# Fitting an antibody to a charged site on a DUF2188 protein

A binder for this site must satisfy opposite charges at close quarters. On the target, a DUF2188 domain-containing protein from Candidatus Peregrinibacteria, lysines lead into a helix whose face mixes aspartates with small hydrophobic side chains. Covering that surface displaces water from charged groups, which then need new partners.

Every structure here is predicted, and every verdict on binding is computed from those structures, not measured.

Target sequence: MWFKCTPQRFVSHRKHDDKWIVKLAGAQRAAAVTEKKVDAVDIGRDIARRNKEELVIKDMKGRIQQKDSYGHDPRNISG

Starting antibody Fv: VH: DVQLQQSGAELVRPGASVKLSCKASGYTSTYTRMHWVKQTPVHGLEWIGAISTHFGNTAYSQKFKGKATKTADKSSSTAYMELRSLTSEDSAVYYCTISNFFDGDLRYWGQGTLVTVSS VL: DIVMTQSPKSMSMSVGERVTLSCKASENVRSSLSWYQQKPEQSPKLLIYGASNRYTGVPDRFTGSGSATDFTLTLSSVQAEDLADYYCGQDYDYPFTFGAGTKLELK

The two are predicted to dock like this:
Amino acid sequence: MWFKCTPQRFVSHRKHDDKWIVKLAGAQRAAAVTEKKVDAVDIGRDIARRNKEELVIKDMKGRIQQKDSYGHDPRNISG
Amino acid sequence: DVQLQQSGAELVRPGASVKLSCKASGYTSTYTRMHWVKQTPVHGLEWIGAISTHFGNTAYSQKFKGKATKTADKSSSTAYMELRSLTSEDSAVYYCTISNFFDGDLRYWGQGTLVTVSS
Amino acid sequence: DIVMTQSPKSMSMSVGERVTLSCKASENVRSSLSWYQQKPEQSPKLLIYGASNRYTGVPDRFTGSGSATDFTLTLSSVQAEDLADYYCGQDYDYPFTFGAGTKLELK
């Protein structure tokens, strides 16, 4: 996004230990690591909502399943 | 040692709305989800959605988006679910139930609320 | 959505028989699988969580097993009070989903 980039919060699968991670794009450390996808989704959504980020949820293969913006497009928030 | 007390049975007209409540008492862990589950003889148990009591996040089954809206009142430990535009397909027993983060099991169940939509 | 398939739909048993109920997930749910018991006019009650862990107060004749996609609930010796509907449910991914249930009844 040229004018203003909404930070992206990723929920993604980590293959080597079969866990789900919550991580801001470009960060070195995950904000959370969980065994179940539902827990990572809830934690990631809370962080993205509070920090006005875009939540990007990926599947087991790293494909984007869902994107929810909490930044500049409130009409496009999905739950 | 957690008790969930649900609101009483509802007899409503098609097209109306109803607001169900679920009050929690007793001890739970710091992070919980309160869920709503629909039960009918035809479809069995259907998960409607959840609200995270700590975070306030909601999640809905796609089938129930637009039909059900969930809210919570932290000061009274009560969750609410509104069902709108009622039809005979909404006649069911509705349960609230609690899980903890990381455990995931639906451990504590309310007594259920019967909703009957009469035509 | 992850589809949970239970079999059989129902079975008739004599007291003391060994019973095996099946639950299959359409996707790998790891061990995020619970079993619930429901008697007429009652709420569901948790029996087994995490595929194999008995909840508090559940008799040891109930055994949960399996992982990934194939799960089993075994009653080693059915008692009269075990006659109920049994449901499996997964909590790995949204939406949470349940099987259609197995009805256990007396012969």

The prefixes H: and L: mark the antibody's heavy and light chains, and unprefixed residues belong to the target. Numbering runs sequentially along each chain. Each round makes substitutions in the incumbent, the best design so far, and they carry forward only if the variant replaces it.

## Round 1

Q: Can you tell me whether L:D91G, L:Y92V and L:Y94I together improve or worsen predicted binding?

A: They worsen it greatly. In the starting CDR-L3, L:Asp91 forms a salt bridge with Lys36, L:Tyr92 hydrogen-bonds to Trp20, and L:Tyr94 covers Val38 and Val41 while bonding to Asp42. The replacements offer no charge, ring or hydroxyl, and the variant cannot be placed reliably on the target. The starting design stays.

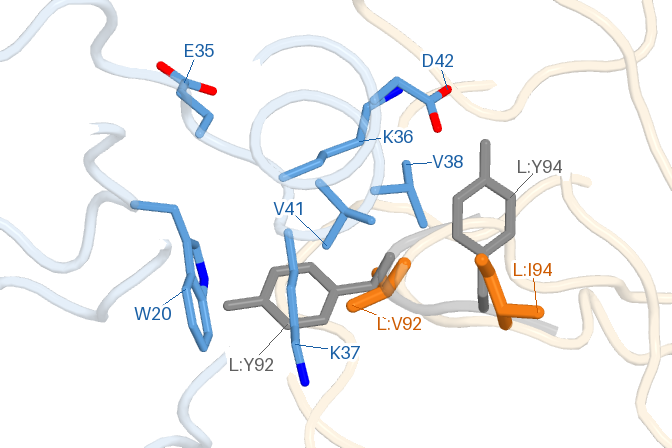
L:Y92V and L:Y94I are laid onto the earlier pose near Trp20, Lys36, Val38 and Asp42, with old side chains gray, new ones orange and target residues blue. These views use one predicted model apiece and draw its polar contacts as dashes; the description keeps to bonds found in a majority of the models.

## Round 2

Q: Are H:R33I, H:T58D and L:D91Y likely to hurt the interaction?

A: Yes, the predicted damage is severe, and no dependable pose emerges. In the incumbent, H:Arg33 of CDR-H1 pairs with Asp39 and Asp42, while H:Thr58 only grazes Arg45. Removing the charges of H:Arg33 and L:Asp91 plausibly leaves both the acidic helix and Lys36 short of partners, though the individual costs cannot be separated.

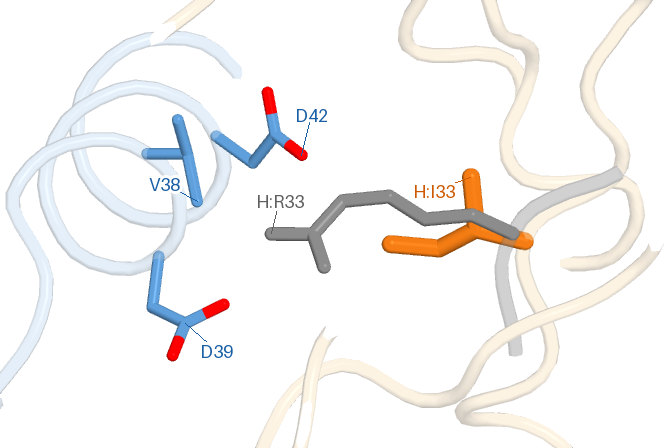
H:R33I is overlaid on the earlier pose beside Val38, Asp39 and Asp42.

## Round 3

Q: In predicted binding, is H:S52N an improvement or a regression over the incumbent?

A: Neither; it performs on par and is set aside. H:Ser52 in CDR-H2 has no steady contact, whereas the longer asparagine hydrogen-bonds to Asp42. H:Phe101 also gains packing against Ile43, but H:Arg33 loses its bond to the Val38 backbone, so the changes may cancel.

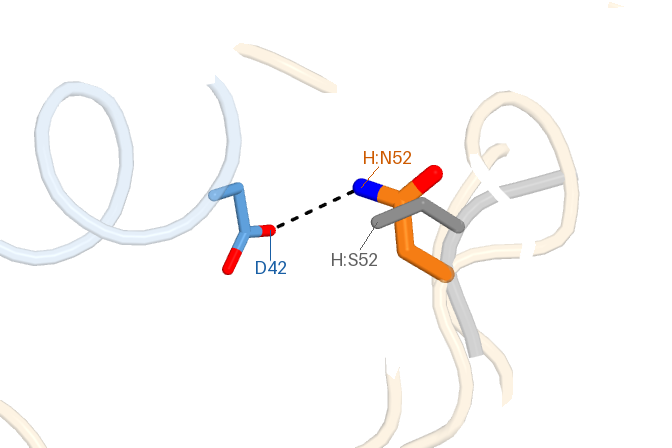
H:S52N is shown with Asp42.

## Round 4

Q: Do H:R33W, H:G56E and H:F101N improve or worsen modelled binding?

A: They worsen it sharply, leaving the binding geometry uncertain. Tryptophan cannot reproduce the salt bridges of H:Arg33, and asparagine lacks the ring that H:Phe101 rests against Asp39 and Asp42. H:Gly56 merely brushes Arg49 in the incumbent. The missing arginine is again a suspect, but it is not tested alone.

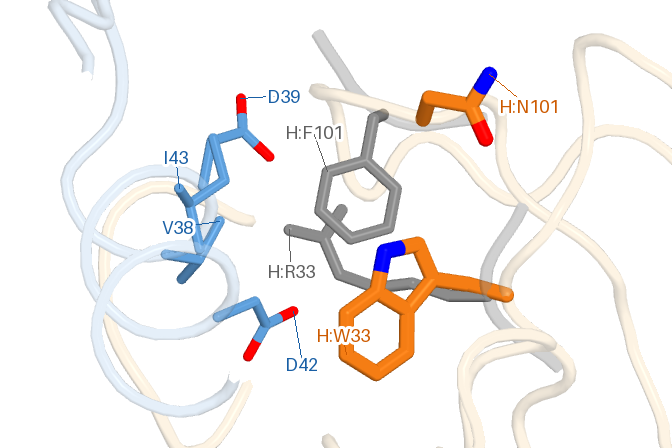
H:R33W and H:F101N are superimposed on the earlier pose near Val38, Asp39, Asp42 and Ile43.

## Round 5

Q: Could you let me know whether H:S52N, H:N57T and L:S31K are likely to hurt the interaction?

A: No, they are predicted to help, and all three enter the new incumbent. H:Asn52 again bonds to Asp42. H:Thr57 still lies against Arg45 and Asp46, though without the old hydrogen bonds to Arg49 and the Asp42 backbone. L:Lys31, like the serine before it, has no steady contact.

Backbone hydrogen bonds between H:Arg33 and Val38 and between H:Phe102 and Asp39 also disappear. Since H:S52N alone is neutral, the gain seems to need at least one of its companions, but the contacts do not show why.

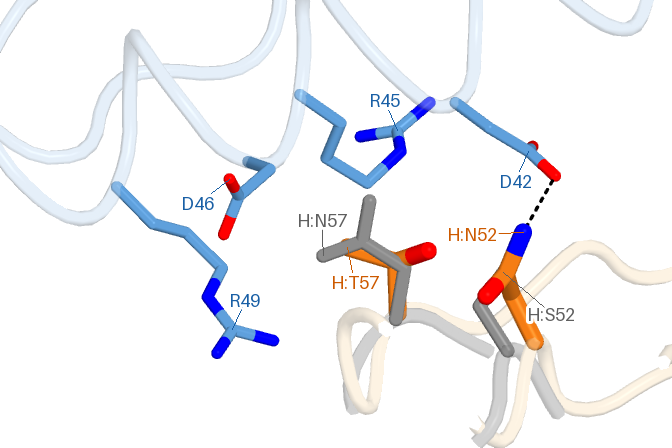
H:N57T and H:S52N appear with Asp42, Arg45, Asp46 and Arg49.

## Round 6

Q: In computed binding, is the H:H54R variant an improvement or a regression?

A: An improvement, and it becomes the incumbent. Neither histidine nor arginine at this CDR-H2 position touches the target steadily, so direct contacts offer no explanation. Arginine is more reliably positive than histidine, which makes longer-range attraction to the helix's aspartates one possibility.

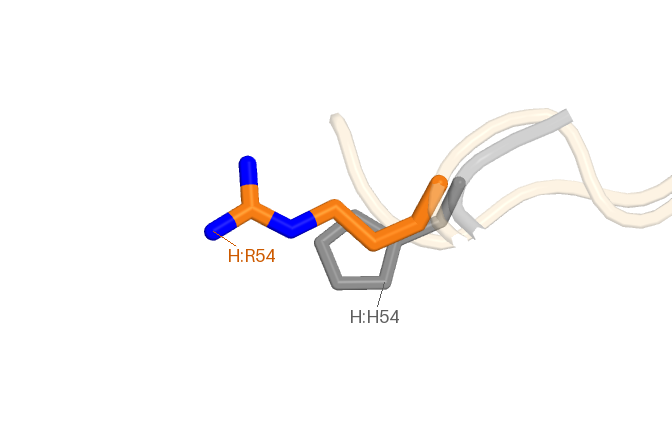
H:H54R is shown with no target residue close enough to draw.

## Round 7

Q: Can you tell me whether H:T32N with H:G104S improves or worsens predicted binding?

A: The pair worsens it. Position H:32 has no steady contact before or after. In CDR-H3, H:Gly104 skims Lys36, and serine adds only faint contact with Val38 and Asp39, while H:Phe102 stops resting on Asp39. The loop may prefer glycine's flexibility, but neither substitution is isolated.

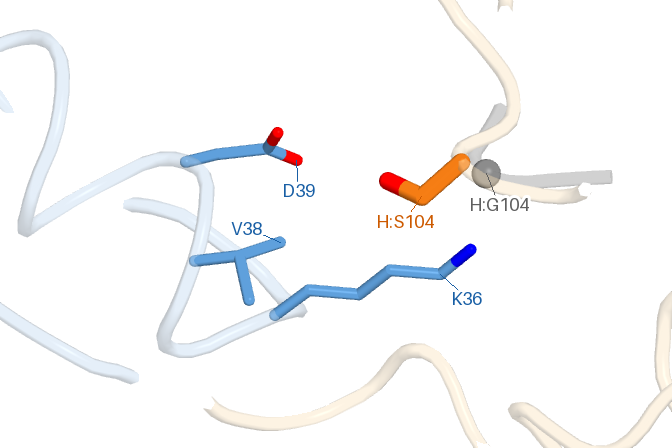
H:G104S is shown near Lys36, Val38 and Asp39.

## Round 8

Q: Are H:R33Y and L:Y92P likely to hurt the interaction?

A: Yes, a large loss is predicted, with no trustworthy pose. Tyrosine at H:33 removes the charge facing Asp39 and Asp42. In the incumbent, L:Tyr92 lies against Lys36, and its main chain hydrogen-bonds with that of Lys37 and Val38. Proline lacks an amide hydrogen and constrains the loop, so it could disrupt that pairing.

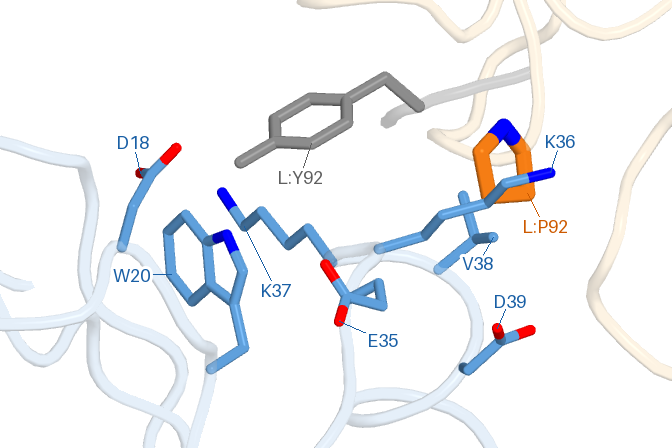
L:Y92P is laid onto the earlier pose near Trp20, Lys36, Lys37 and Val38.

## Round 9

Q: In modelled binding, is the variant with H:F55Y, H:T57Y and L:D91W an improvement or a regression?

A: A major regression, and its placement is unresolved. The incumbent's H:Phe55 and H:Thr57 sit along the helix from Asp42 to Asp46, where larger side chains might crowd. Tryptophan at L:91 also puts bulk in place of the acid that pairs with Lys36. Either effect could contribute.

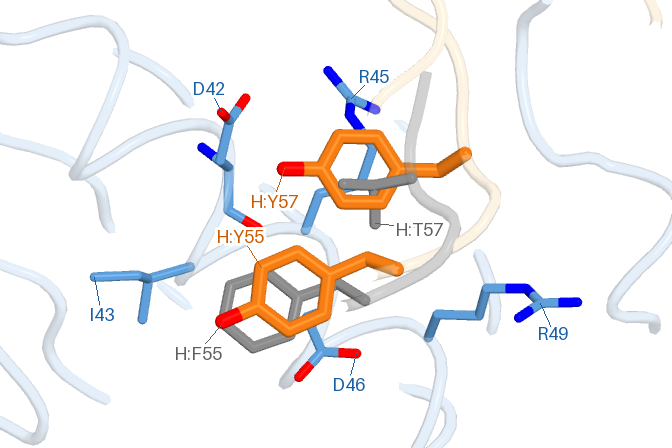
H:T57Y and H:F55Y appear with Asp42, Ile43, Arg45, Asp46 and Arg49.

## Round 10

Q: Does L:Y92K alone improve or worsen predicted binding?

A: It worsens it greatly. Lysine keeps the main-chain bond with Val38 but loses the one with Lys37, along with the Trp20 hydrogen bond and the packing against Lys36. H:Phe102 also slips off Asp39. A flexible positive side chain is probably a poor replacement for a ring beside the target's own lysines.

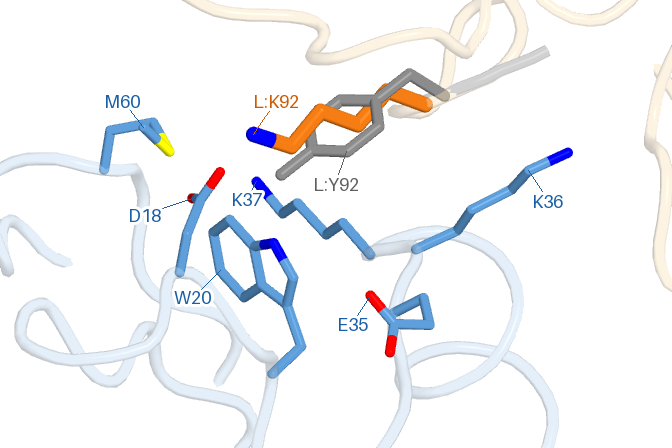
L:Y92K is shown among Asp18, Trp20, Lys36, Lys37 and Met60.

## Round 11

Q: Could you let me know whether H:F55L and L:R30K are likely to hurt the interaction?

A: No, predicted binding stays about the same, and the incumbent remains. Leucine preserves the packing of H:Phe55 against Asp42, Ile43 and Asp46 and its backbone bond to Arg49, suggesting that a ring is optional there. L:Lys30 keeps the Asp18 salt bridge, adds one to Glu35 and bonds to the backbones of both. H:Phe102 loses its packing against Asp39.

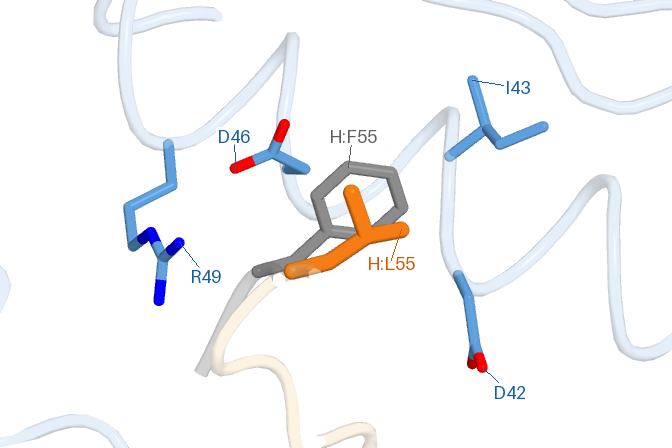
H:F55L is shown against Asp42, Ile43, Asp46 and Arg49.

## Round 12

Q: In computed binding, do H:F55L, H:T57Q and L:D93L amount to an improvement or a regression?

A: A large regression. H:Gln57 contacts Asp42 and Arg45, but H:Leu55 now rests only on Asp46. L:Leu93 gives up the aspartate's salt bridge to Lys37 and finds no steady partner, while neighbouring L:Tyr92 loses its main-chain bonds and L:Tyr94 leaves Val41. Since H:F55L is tolerated in round 11, a disturbed CDR-L3 is a reasonable, unproven explanation.

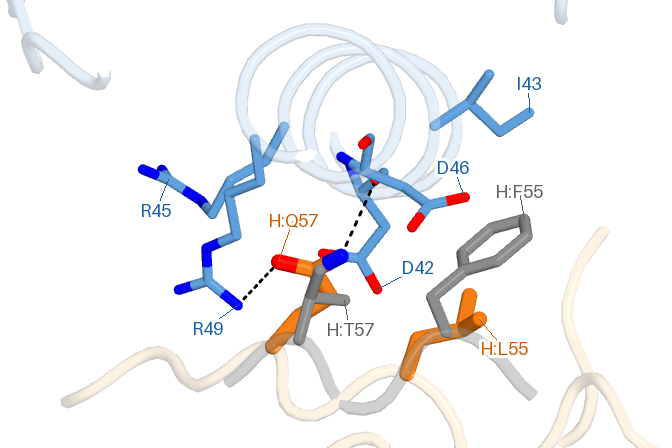
H:T57Q and H:F55L appear beside Asp42, Ile43, Arg45 and Asp46.

## Round 13

Q: Can you tell me whether H:T58S improves or worsens binding?

A: Neither; the prediction looks neutral, so threonine stays. Both side chains make only glancing contact with Arg45, and removing a methyl group at this edge of CDR-H2 appears to matter little.

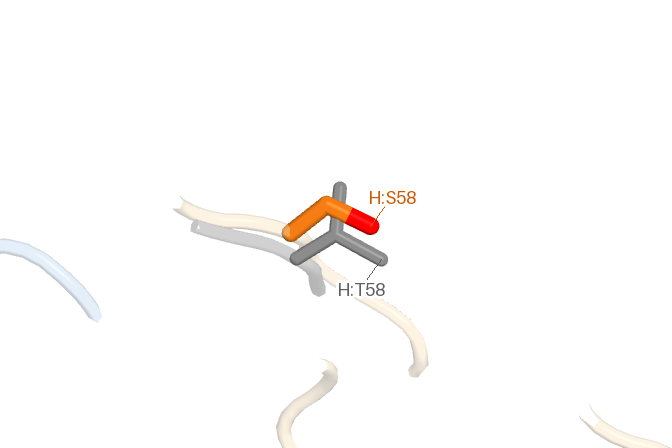
H:T58S is shown without target residues, as none is near enough to draw.

## Round 14

Q: Are H:F102I, L:S32Y and L:Y92R likely to hurt the interaction?

A: Yes, they are expected to hurt it badly. H:Ile102 loses touch with Asp39, L:Arg92 makes only slight contacts where tyrosine packs and hydrogen-bonds, and L:Phe96 leaves Val38. New bonds, including those from L:Tyr32 and L:Arg30 to Glu35, do not compensate. The result fits the idea that positive charge suits L:92 poorly, although the other substitutions may share the cost.

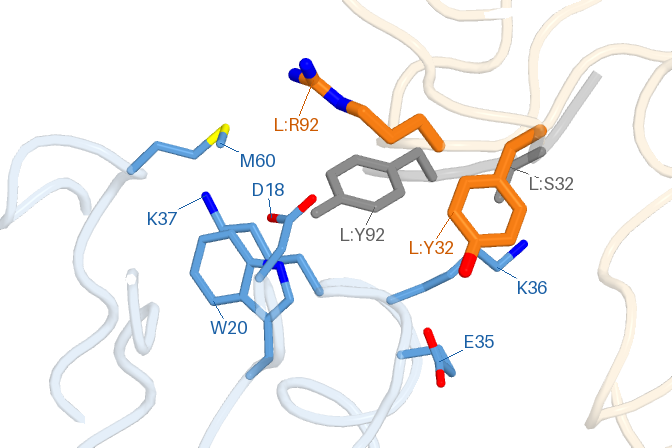
L:Y92R and L:S32Y are shown near Trp20, Glu35, Lys36, Lys37 and Met60.

## Round 15

Q: In predicted binding, is L:S32G with L:Y94Q an improvement or a regression?

A: A steep regression, without a reliable model of the complex. Glycine removes the small side chain that L:Ser32 sets against Lys36. Glutamine can hydrogen-bond, but probably cannot cover Val38 and Val41 as the ring of L:Tyr94 does. The separate costs remain unknown.

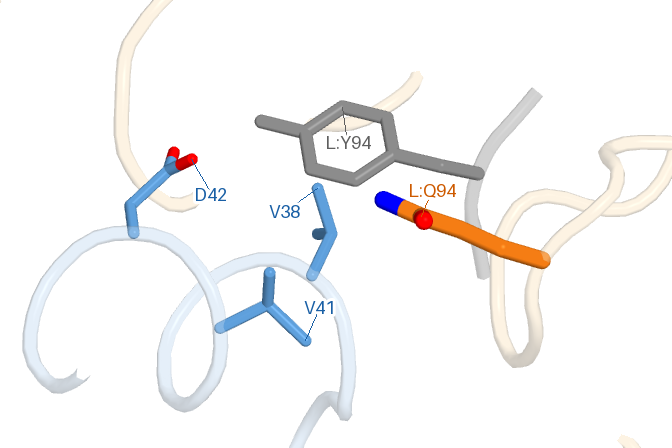
L:Y94Q is shown with Val38, Val41 and Asp42.

## Round 16

Q: Does L:Y92Q improve or worsen modelled binding?

A: It worsens it, though less than lysine does. Glutamine retains the main-chain bonds with Lys37 and Val38 but loses the Trp20 bond and Lys36 packing. Elsewhere, L:Arg30 gains bonds to Asp18 and Glu35, and H:Phe102 comes off Asp39. Backbone pairing is apparently not enough, which suggests that the tyrosine side chain itself contributes.

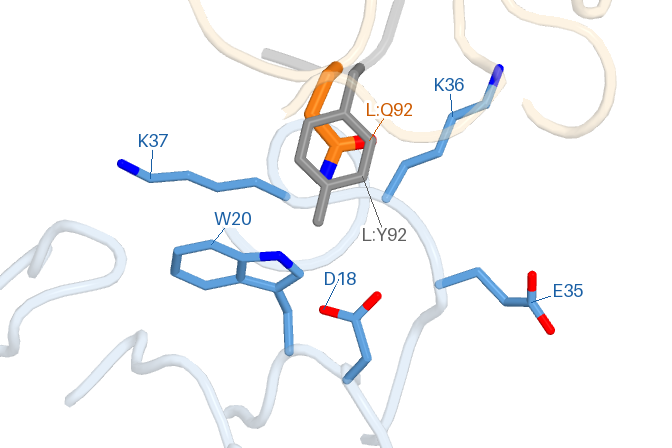
L:Y92Q appears with Asp18, Trp20, Glu35, Lys36 and Lys37.

## Round 17

Q: Could you let me know whether H:F102G and L:S32D are likely to hurt the interaction?

A: No, they are predicted to help, and the variant becomes the incumbent. L:Asp32 in CDR-L1 stays against Lys36 and adds a salt bridge, joining L:Asp91 at that charge. H:Gly102 trades ring packing on Asp39 for a backbone hydrogen bond, plausibly a better match for a carboxylate. Either substitution or both could supply the gain.

Nearby, L:Asn28 and L:Arg30 settle against Met60, and L:Arg30 bonds to the Glu35 backbone. L:Tyr92 loses its Lys36 packing and its hydrogen bonds with Trp20 and Lys37, so those particular contacts seem dispensable. It still packs against Trp20, Lys37 and Met60 in this arrangement.

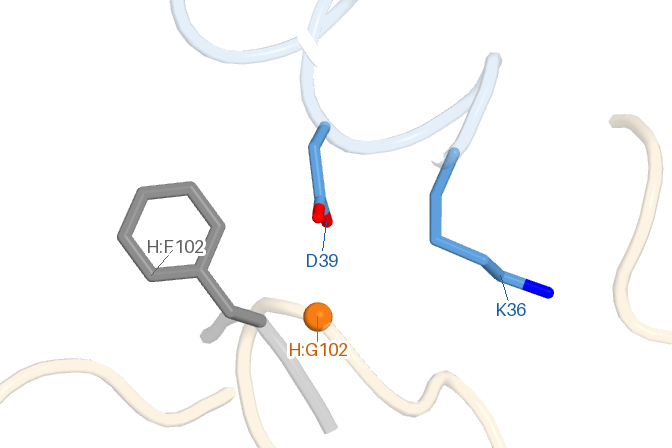
H:F102G is shown beside Lys36 and Asp39.

## Round 18

Q: In computed binding, is the variant with H:G56Y, H:F101Q and L:D93F an improvement or a regression?

A: Neither; it performs on par, and the incumbent stays. H:Tyr56 still only brushes Arg49, and H:Gln101 gives up packing against Asp39, Asp42 and Ile43. L:Phe93 exchanges the Lys37 salt bridge and a Gln65 hydrogen bond for packing against the target's Lys37, Val41, Ile57 and Gln65. That broader contact may offset the losses.

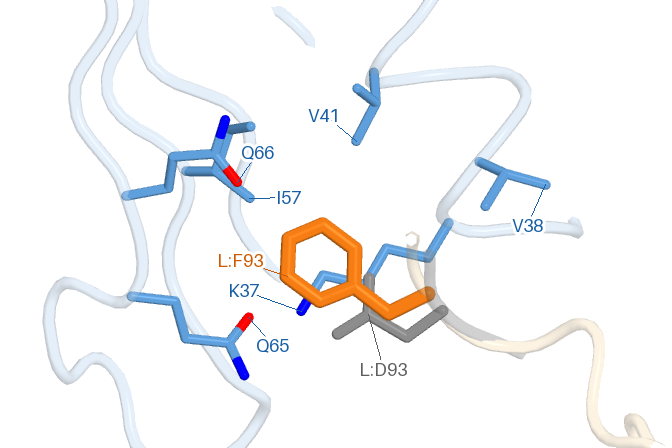
L:D93F is shown among Lys37, Val41, Ile57 and Gln65.

## What this target wants

The best design is the one from round 17, carrying H:S52N, H:H54R, H:N57T, H:F102G, L:S31K and L:S32D. Its predicted binding is far better than the starting antibody's, and its interface is modelled with confidence.

Final sequence: VH: DVQLQQSGAELVRPGASVKLSCKASGYTSTYTRMHWVKQTPVHGLEWIGAINTRFGTTAYSQKFKGKATKTADKSSSTAYMELRSLTSEDSAVYYCTISNFGDGDLRYWGQGTLVTVSS VL: DIVMTQSPKSMSMSVGERVTLSCKASENVRKDLSWYQQKPEQSPKLLIYGASNRYTGVPDRFTGSGSATDFTLTLSSVQAEDLADYYCGQDYDYPFTFGAGTKLELK

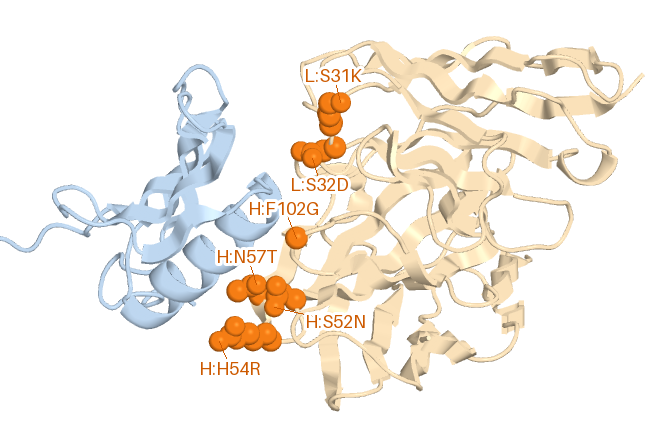
The final complex shows the target in pale blue and the binder in pale orange, with side chains that differ from the start as orange spheres.

The predictions favor matching each charged patch locally. Lys36 takes acids at L:32 and L:91. Asp39 and Asp42 take arginine at H:33, supported by H:Asn52 and the backbone of H:Gly102. Asp18 and Glu35 take a positive side chain at L:30, where lysine appears as acceptable as arginine. H:Arg54 helps without a steady contact.

Between the charges, the models favor aromatic cover from CDR-L3: L:Tyr92 near Trp20, L:Tyr94 over Val38 and Val41, and L:Phe96 on Val38. Along the helix they accept phenylalanine or leucine at H:55, with a compact threonine at H:57. Position L:93 seems to need a side chain that stays engaged with Lys37, by charge or by ring packing, and H:Phe101 is replaceable in at least one combination.

The predictions argue most clearly against replacing L:Tyr92, especially with a positive residue. Every variant lacking H:Arg33, L:Asp91 or L:Tyr94 also fares far worse, so keeping them is the safer choice, although each is only ever changed alongside other residues.